# Side-chain changes in a minibinder against an antibiotic biosynthesis monooxygenase

A glycine sits within one helix of the target site, leaving a spot with no side chain on a surface of mixed nonpolar and charged residues. The target was an antibiotic biosynthesis monooxygenase from Alphaproteobacteria, and the binder was a helical protein of 70 residues. All structures and outcomes here were computed, and experiments might show different effects on binding.

Target sequence: MPGTHDAARSGPSMTGNSAFVVIAEFRVKPGMVDAFIELAHIDADGSVANEAGCRSFEILATEDDPESLVLYEVYDDRAAFELHLQQPHFFTFRDGVLAVQVSEPTVRFFTRLG

Starting binder: QEERERLEREFDEVLEKNPDDIEKLEELFRKLIRLDNPAESFIQQFEKAAEKGNKPLLRAFIKIAPEELQ

The predicted pose of the binder on its target:
Amino acid sequence: MPGTHDAARSGPSMTGNSAFVVIAEFRVKPGMVDAFIELAHIDADGSVANEAGCRSFEILATEDDPESLVLYEVYDDRAAFELHLQQPHFFTFRDGVLAVQVSEPTVRFFTRLG
Amino acid sequence: QEERERLEREFDEVLEKNPDDIEKLEELFRKLIRLDNPAESFIQQFEKAAEKGNKPLLRAFIKIAPEELQ
């Protein structure tokens, strides 16, 4: 039976399976969906590439409602999300999306339990 | 104000007549952003590019924005 793995290297983490999840739903102006997607990719790619605490950042199109776009973001914890709010790629998205959104997004926060 | 209007007219003319001249549109965009309302200038010109469906220009503006809007 294998049992020689050194668990001391895994480090303690009470939040290994838990995460801080952000779901942001945008209503996008007619004709502006492609522009939204370009902005969202900058934020997504920058977050995954440059933020150790960003586990994933997905851009979702709503089935049968092409002007409803959803960002599904997973962070280590709330502090990681707060650091995300200070990044240049977030500022680019925040400012650019004002040109293409119909109204303020609906943003909801979750603790992922498993 | 007069400089902003001149730059906006030039930007609009290039976007209409030479939409593939990304370098010139970037130059004009940087000049507009560096006036007194960078965020508003970004939003306005980005919206124009989006209305035209000019994806290369949208990408160019997005790359410029982090440097200019901080």

Each variant was built from the best design so far and compared with it.

## F42→L

The first variant put leucine in place of F42 in the binder's third helix. The starting design had no reliable placement on the target, so the phenylalanine had no assignable partners. The change was predicted to weaken binding and was dropped. The variant could not be placed reliably either, which left no contacts to explain the result.

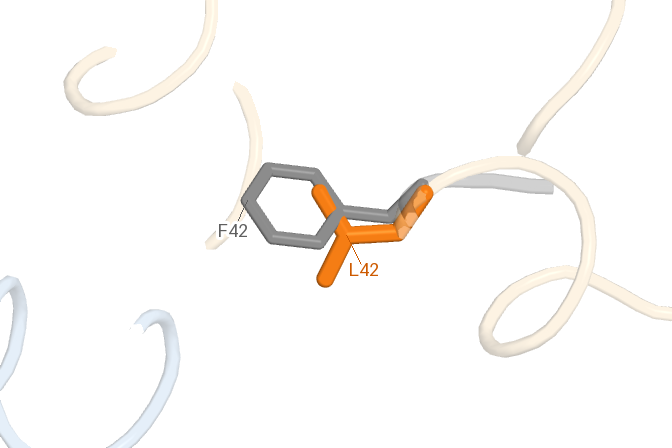
F42→L with the old binder laid onto the new pose, the old side chain gray and the new one orange; target residues, blue in these close-ups, are too distant to be drawn. Each close-up shows one of several predicted models, with close polar atoms joined by dashes; the text follows the consensus of the predictions, so the two can differ.

## P66→H

P66, in the binder's fourth helix, likewise had no established contacts when it became histidine. This variant was predicted to bind far better and became the best design so far.

The binder now had a well-defined position, with H66 resting against the target's P88 and H89 and hydrogen bonding to T92. Histidine offers both a flat ring and polar nitrogens, a plausible match for that patch. Removing proline, which cannot donate a backbone hydrogen bond, may also have steadied the helix.

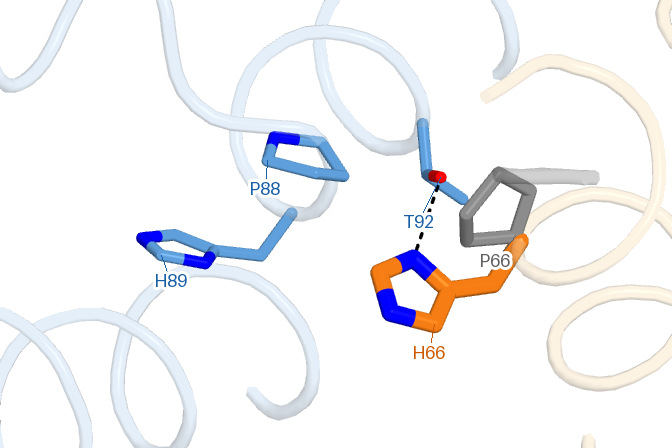
P66→H with target residues P88, H89 and T92.

## F46→V + R59→H

The binder's F46, in the third helix, lay against the target's A35 and L39, while R59, in the fourth, formed a salt bridge with the target's E38. With valine and histidine in their places, the design was much less likely to bind, by the model, and the pair was discarded.

The binding arrangement became uncertain. Valine has less nonpolar surface than phenylalanine, and histidine is shorter than arginine and usually uncharged, but this variant alone could not apportion the loss.

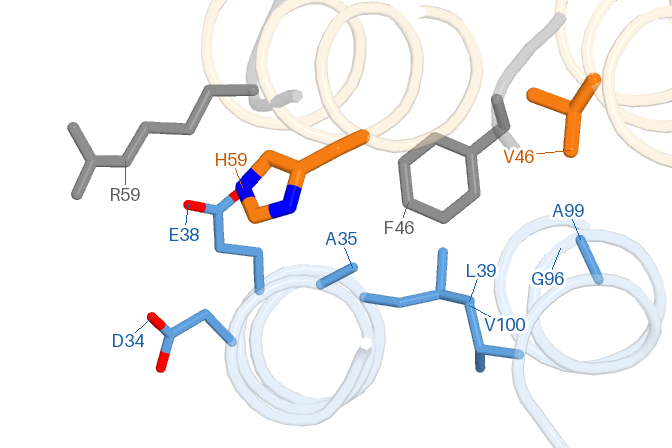
F46→V + R59→H with target residues D34, A35, E38, L39, G96, A99 and V100.

## I62→E

I62, in the binder's fourth helix, touched the target's E38, L39 and I42. Exchanging it for glutamate was expected to hurt greatly, so isoleucine stayed. No dependable pose remained. A carboxylate here would probably give up water to face two hydrocarbon side chains, with the like charge of E38 close by.

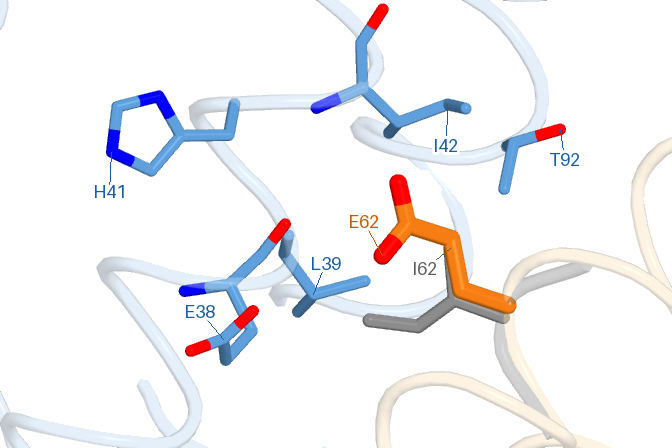
I62→E, laid onto the earlier design's pose, with target residues E38, L39, H41, I42 and T92.

## F46→V

Here the binder's F46, the neighbor of target residues A35 and L39, became valine with R59 left in place. Predicted binding was far weaker, and the change was rejected.

Valine alone was thus enough to unsettle the pose, probably because it could not span the space the ring had filled. Whether R59→H had done additional harm remained unknown.

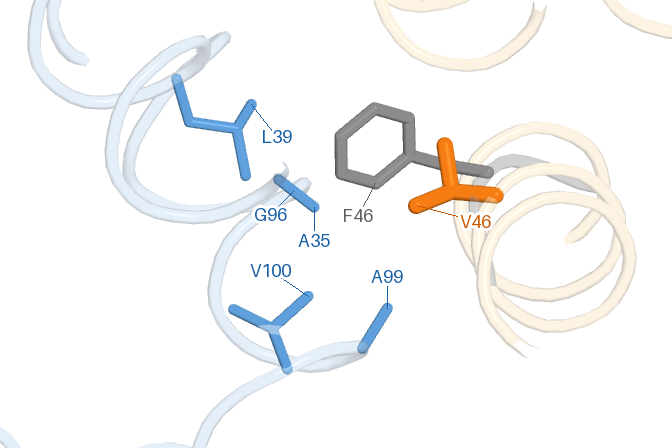
F46→V with target residues A35, L39, G96, A99 and V100.

## Q70→W

The binder's terminal residue, Q70, lay beyond the fourth helix and only grazed the target's P88. A variant with tryptophan there was predicted to bind much worse and was set aside.

Yet W70 reached the target's P88, F91, T92 and D95 and hydrogen bonded to T92, while the binder's E51 gained contact with the target's M32. These contacts did not explain the loss, and they showed that a larger interface need not be a more favorable one.

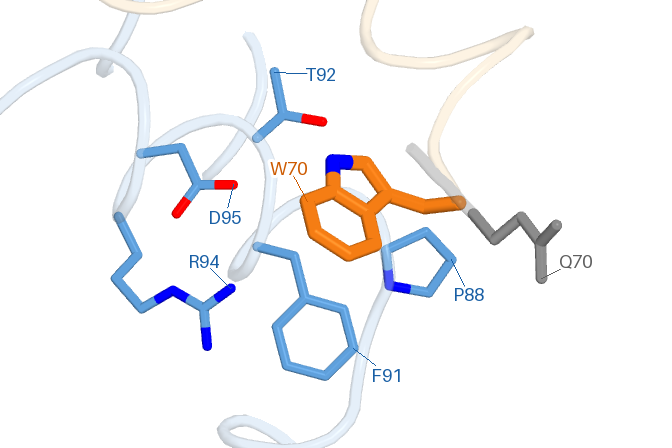
Q70→W with target residues P88, F91, T92, R94 and D95.

## F46→Y + E47→K

Two adjacent binder residues changed to tyrosine and lysine: F46, which touched the target's A35 and L39, and E47, which formed a salt bridge with K29 and touched A99. Together the changes were predicted to weaken binding sharply, and neither was kept.

The binder adopted a different pose. Y46 met the target's L39 and G96 and hydrogen bonded to the backbone of T92 and G96, while K47 paired with E38 and touched I42. Repulsion from K29 or the need to accommodate a hydroxyl could have prompted the move, but the two effects were not separated.

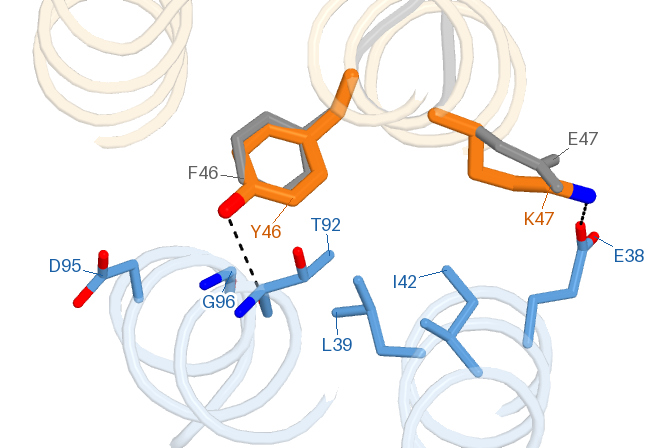
F46→Y + E47→K, with the old binder laid onto the new pose, and target residues E38, L39, I42, T92, D95 and G96.

## E47→W

The binder's E47, partner of the target's K29 and A99, was next replaced by tryptophan. The model made this variant less likely to bind, and glutamate was retained. W47 kept the contact with A99 and reached the target's M32, but the salt bridge was gone. Extra nonpolar contact apparently did not make up for the charge pair.

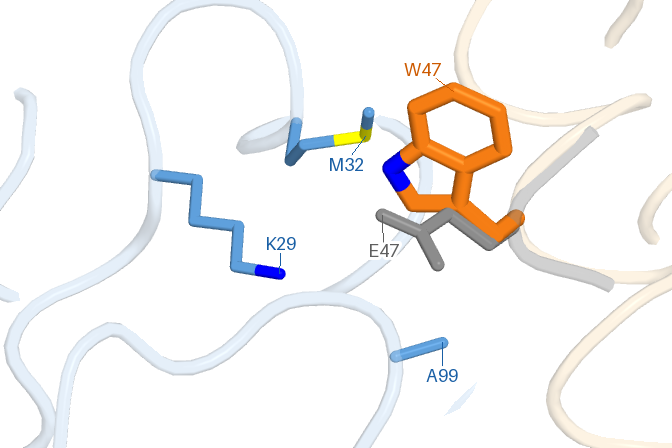
E47→W with target residues K29, M32 and A99.

## I43→T

From the binder's third helix, I43 leaned on the target's D95, L98 and A99. Threonine in its place was expected to hurt binding and was not adopted.

T43 still touched L98 and A99 and hydrogen bonded to the backbone of D95, and the binder's F46 gained contact with G96, the site's helical glycine. The smaller, more polar side chain probably covered L98 and A99 less well, a cost the hydrogen bond did not repay.

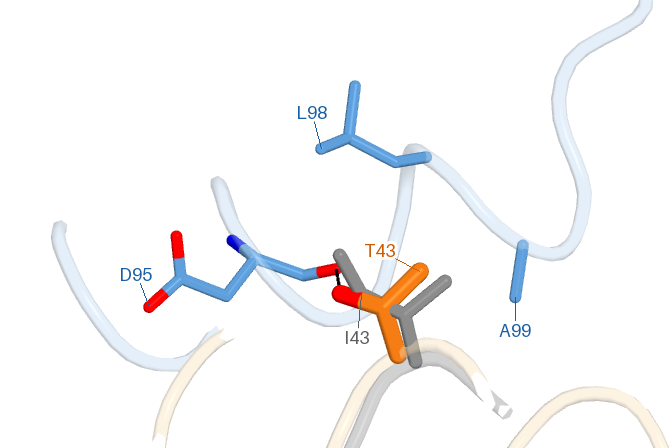
I43→T with target residues D95, L98 and A99.

## A39→R

A39, one turn earlier in the same binder helix, scarcely reached the target's D95. With arginine there, the design was predicted to bind more tightly, and it became the best design so far.

R39 lay along D95 and formed a salt bridge with it. The long, flexible side chain could reach a charge that alanine had left unpaired, and this seemed to outweigh the nearby positive charge of the target's R94.

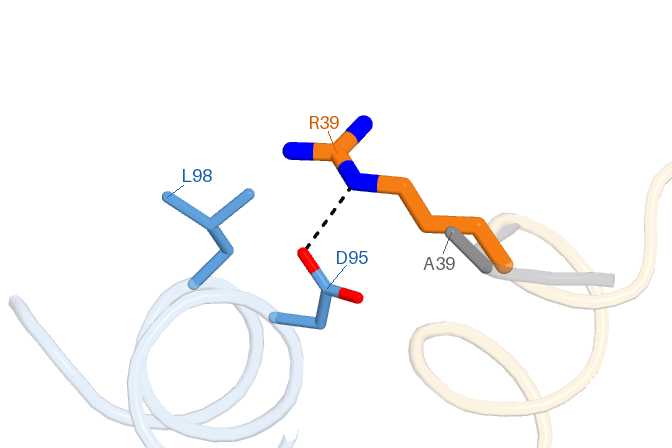
A39→R with target residues D95 and L98.

## R59→K + I62→Y

In the binder's fourth helix, lysine replaced R59, the salt-bridge partner of the target's E38, and tyrosine replaced I62, which touched E38, L39 and I42. The combination was predicted to bind far more weakly and was abandoned.

The model no longer settled on a pose. Tyrosine may have crowded the space that held isoleucine, or lysine may have paired less well with E38, but neither was tested alone.

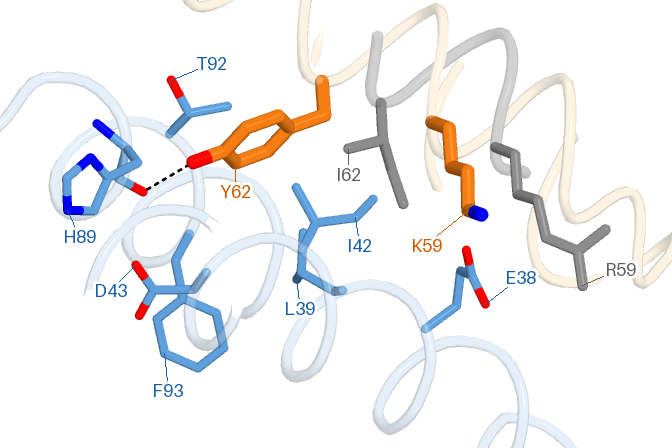
R59→K + I62→Y with target residues E38, L39, I42, D43, H89, T92 and F93.

## I62→L

The binder's I62, still against the target's E38, L39 and I42, was exchanged for its isomer leucine. The variant was predicted to bind worse, so I62 remained.

L62 touched the same three residues. Elsewhere, the binder's F46 gained the target's G96, and H66 lost a contact with the target's I42. Moving one branch of the side chain evidently altered the fit, suggesting that shape mattered here as well as nonpolar character.

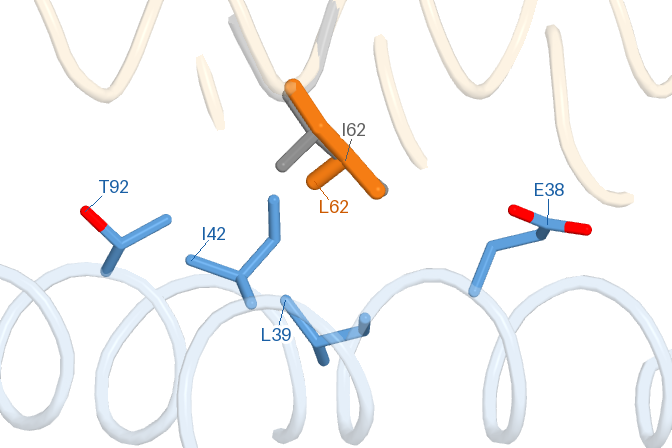
I62→L with target residues E38, L39, I42 and T92.

## F42→G

In the best design so far, the binder's F42 lay across the target's T92, D95 and G96. Reducing it to glycine was expected to hurt severely, and the variant was discarded. Its placement was uncertain. The change removed a ring that probably filled the hollow beside G96, and glycine also tends to destabilize helices.

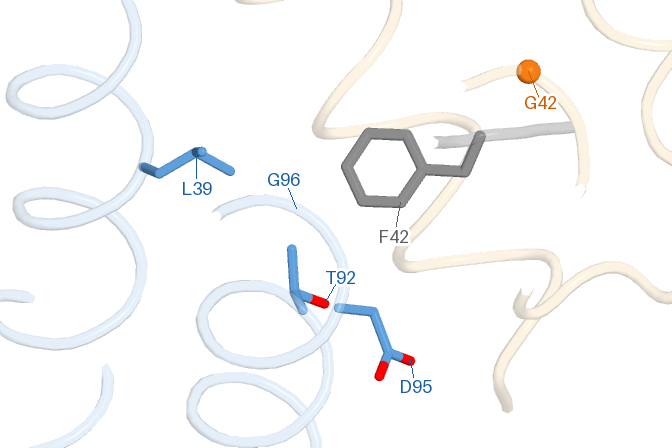
F42→G with target residues L39, T92, D95 and G96.

## E47→Q + A50→L

Glutamine replaced the binder's E47, which met the target's K29 and A99, and leucine replaced A50, which touched M32. By the model, binding became far less likely, and both original residues stayed.

No trustworthy pose emerged. Glutamine could not preserve the salt bridge, and leucine may have been too large beside M32, but their separate contributions were unknown.

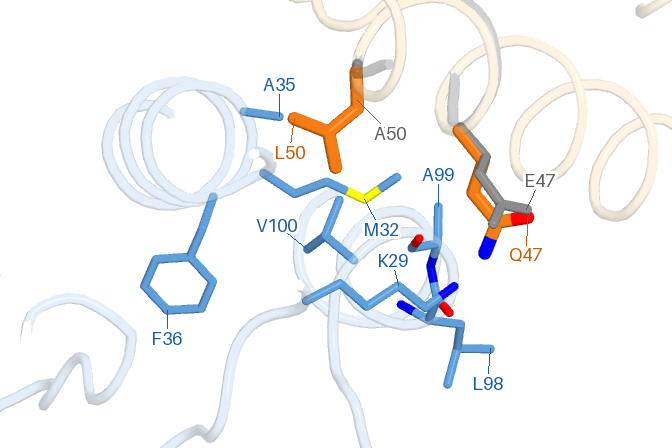
E47→Q + A50→L, laid onto the earlier design's pose, with target residues K29, M32, A35, F36, L98, A99 and V100.

## F42→Y

The binder's F42, over the target's T92, D95 and G96, gained a hydroxyl by becoming tyrosine. Predicted binding was essentially unchanged, and phenylalanine was kept.

Y42 preserved all three contacts and added a hydrogen bond to the backbone of T92, which may merely have replaced one to water. Taken with the glycine variant and the earlier, unplaced leucine variant, this suggested that the aromatic ring was the useful feature.

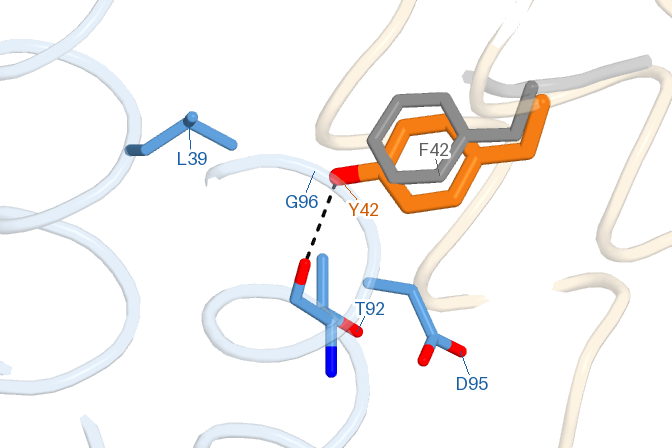
F42→Y with target residues L39, T92, D95 and G96.

## L58→W + Q70→N

The binder's L58, in the fourth helix, touched the target's A35, and Q70 by now rested on P88. They became tryptophan and asparagine. The pair was predicted to strengthen binding, and both changes were carried forward.

W58 spread across the target's D34, A35 and E38, while N70 touched P88 and F91 and hydrogen bonded to T92. The binder's F46 gained the target's G96, A99 and V100. In exchange, binder residues F42, I43 and K55 lost contact with the target's T92, A99 and D34, respectively.

Broader coverage by W58 or a compact polar fit by N70 could have helped, but neither was isolated. Tryptophan at position 70 had also reached F91 and bonded to T92, so those contacts alone were no explanation.

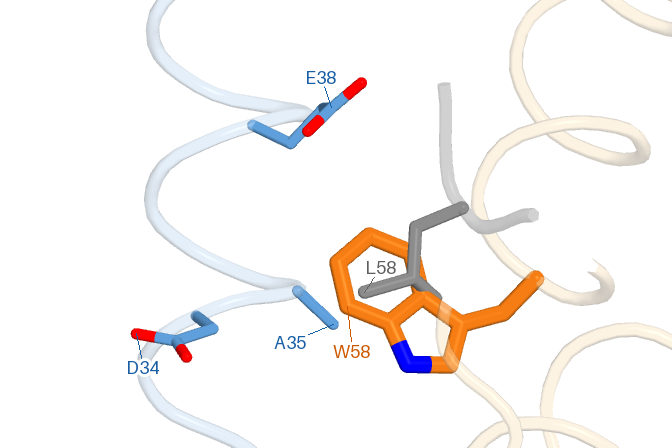
L58→W with target residues D34, A35 and E38.

## What the predictions favor at this site

The best design overall carried A39→R + L58→W + P66→H + Q70→N. It had a confidently modelled interface and was predicted to bind far better than the start.

Final binder: QEERERLEREFDEVLEKNPDDIEKLEELFRKLIRLDNPRESFIQQFEKAAEKGNKPLWRAFIKIAHEELN

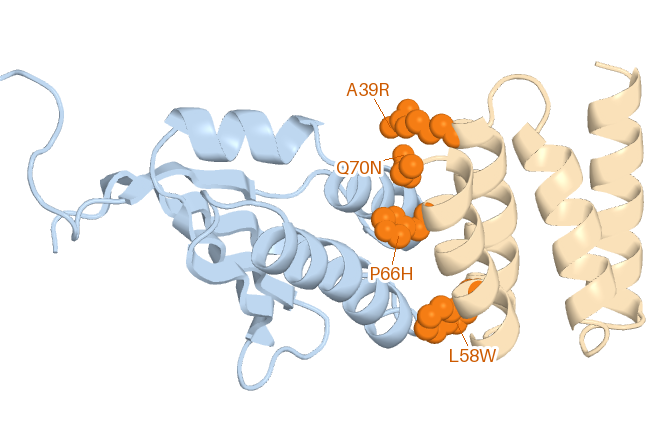
The final complex, with the target pale blue, the binder pale orange and the side chains that differ from the start shown as orange spheres.

The predictions favored a nonpolar center presented by two binder helices. It called for phenylalanine or tyrosine at 42 over the target's D95 and G96, phenylalanine at 46 between the target's L39 and G96, isoleucine at 43 against L98, and isoleucine at 62 against the target's L39 and I42.

Around that center, they favored histidine at binder position 66 beside the target's P88, H89 and T92, together with complementary charges: arginine at 39 for D95 and glutamate at 47 for K29. The binder's R59 paired with E38, although its value was never tested alone, and W58 and N70 were supported only as a pair.

By the model, the things to avoid were smaller side chains at binder positions 42, 43 and 46, an acid or even a differently branched isomer at 62, loss of the acid at 47, and tryptophan at 70. Added contacts and hydrogen bonds did not by themselves improve predicted binding, which seemed to depend more on matching shape and charge.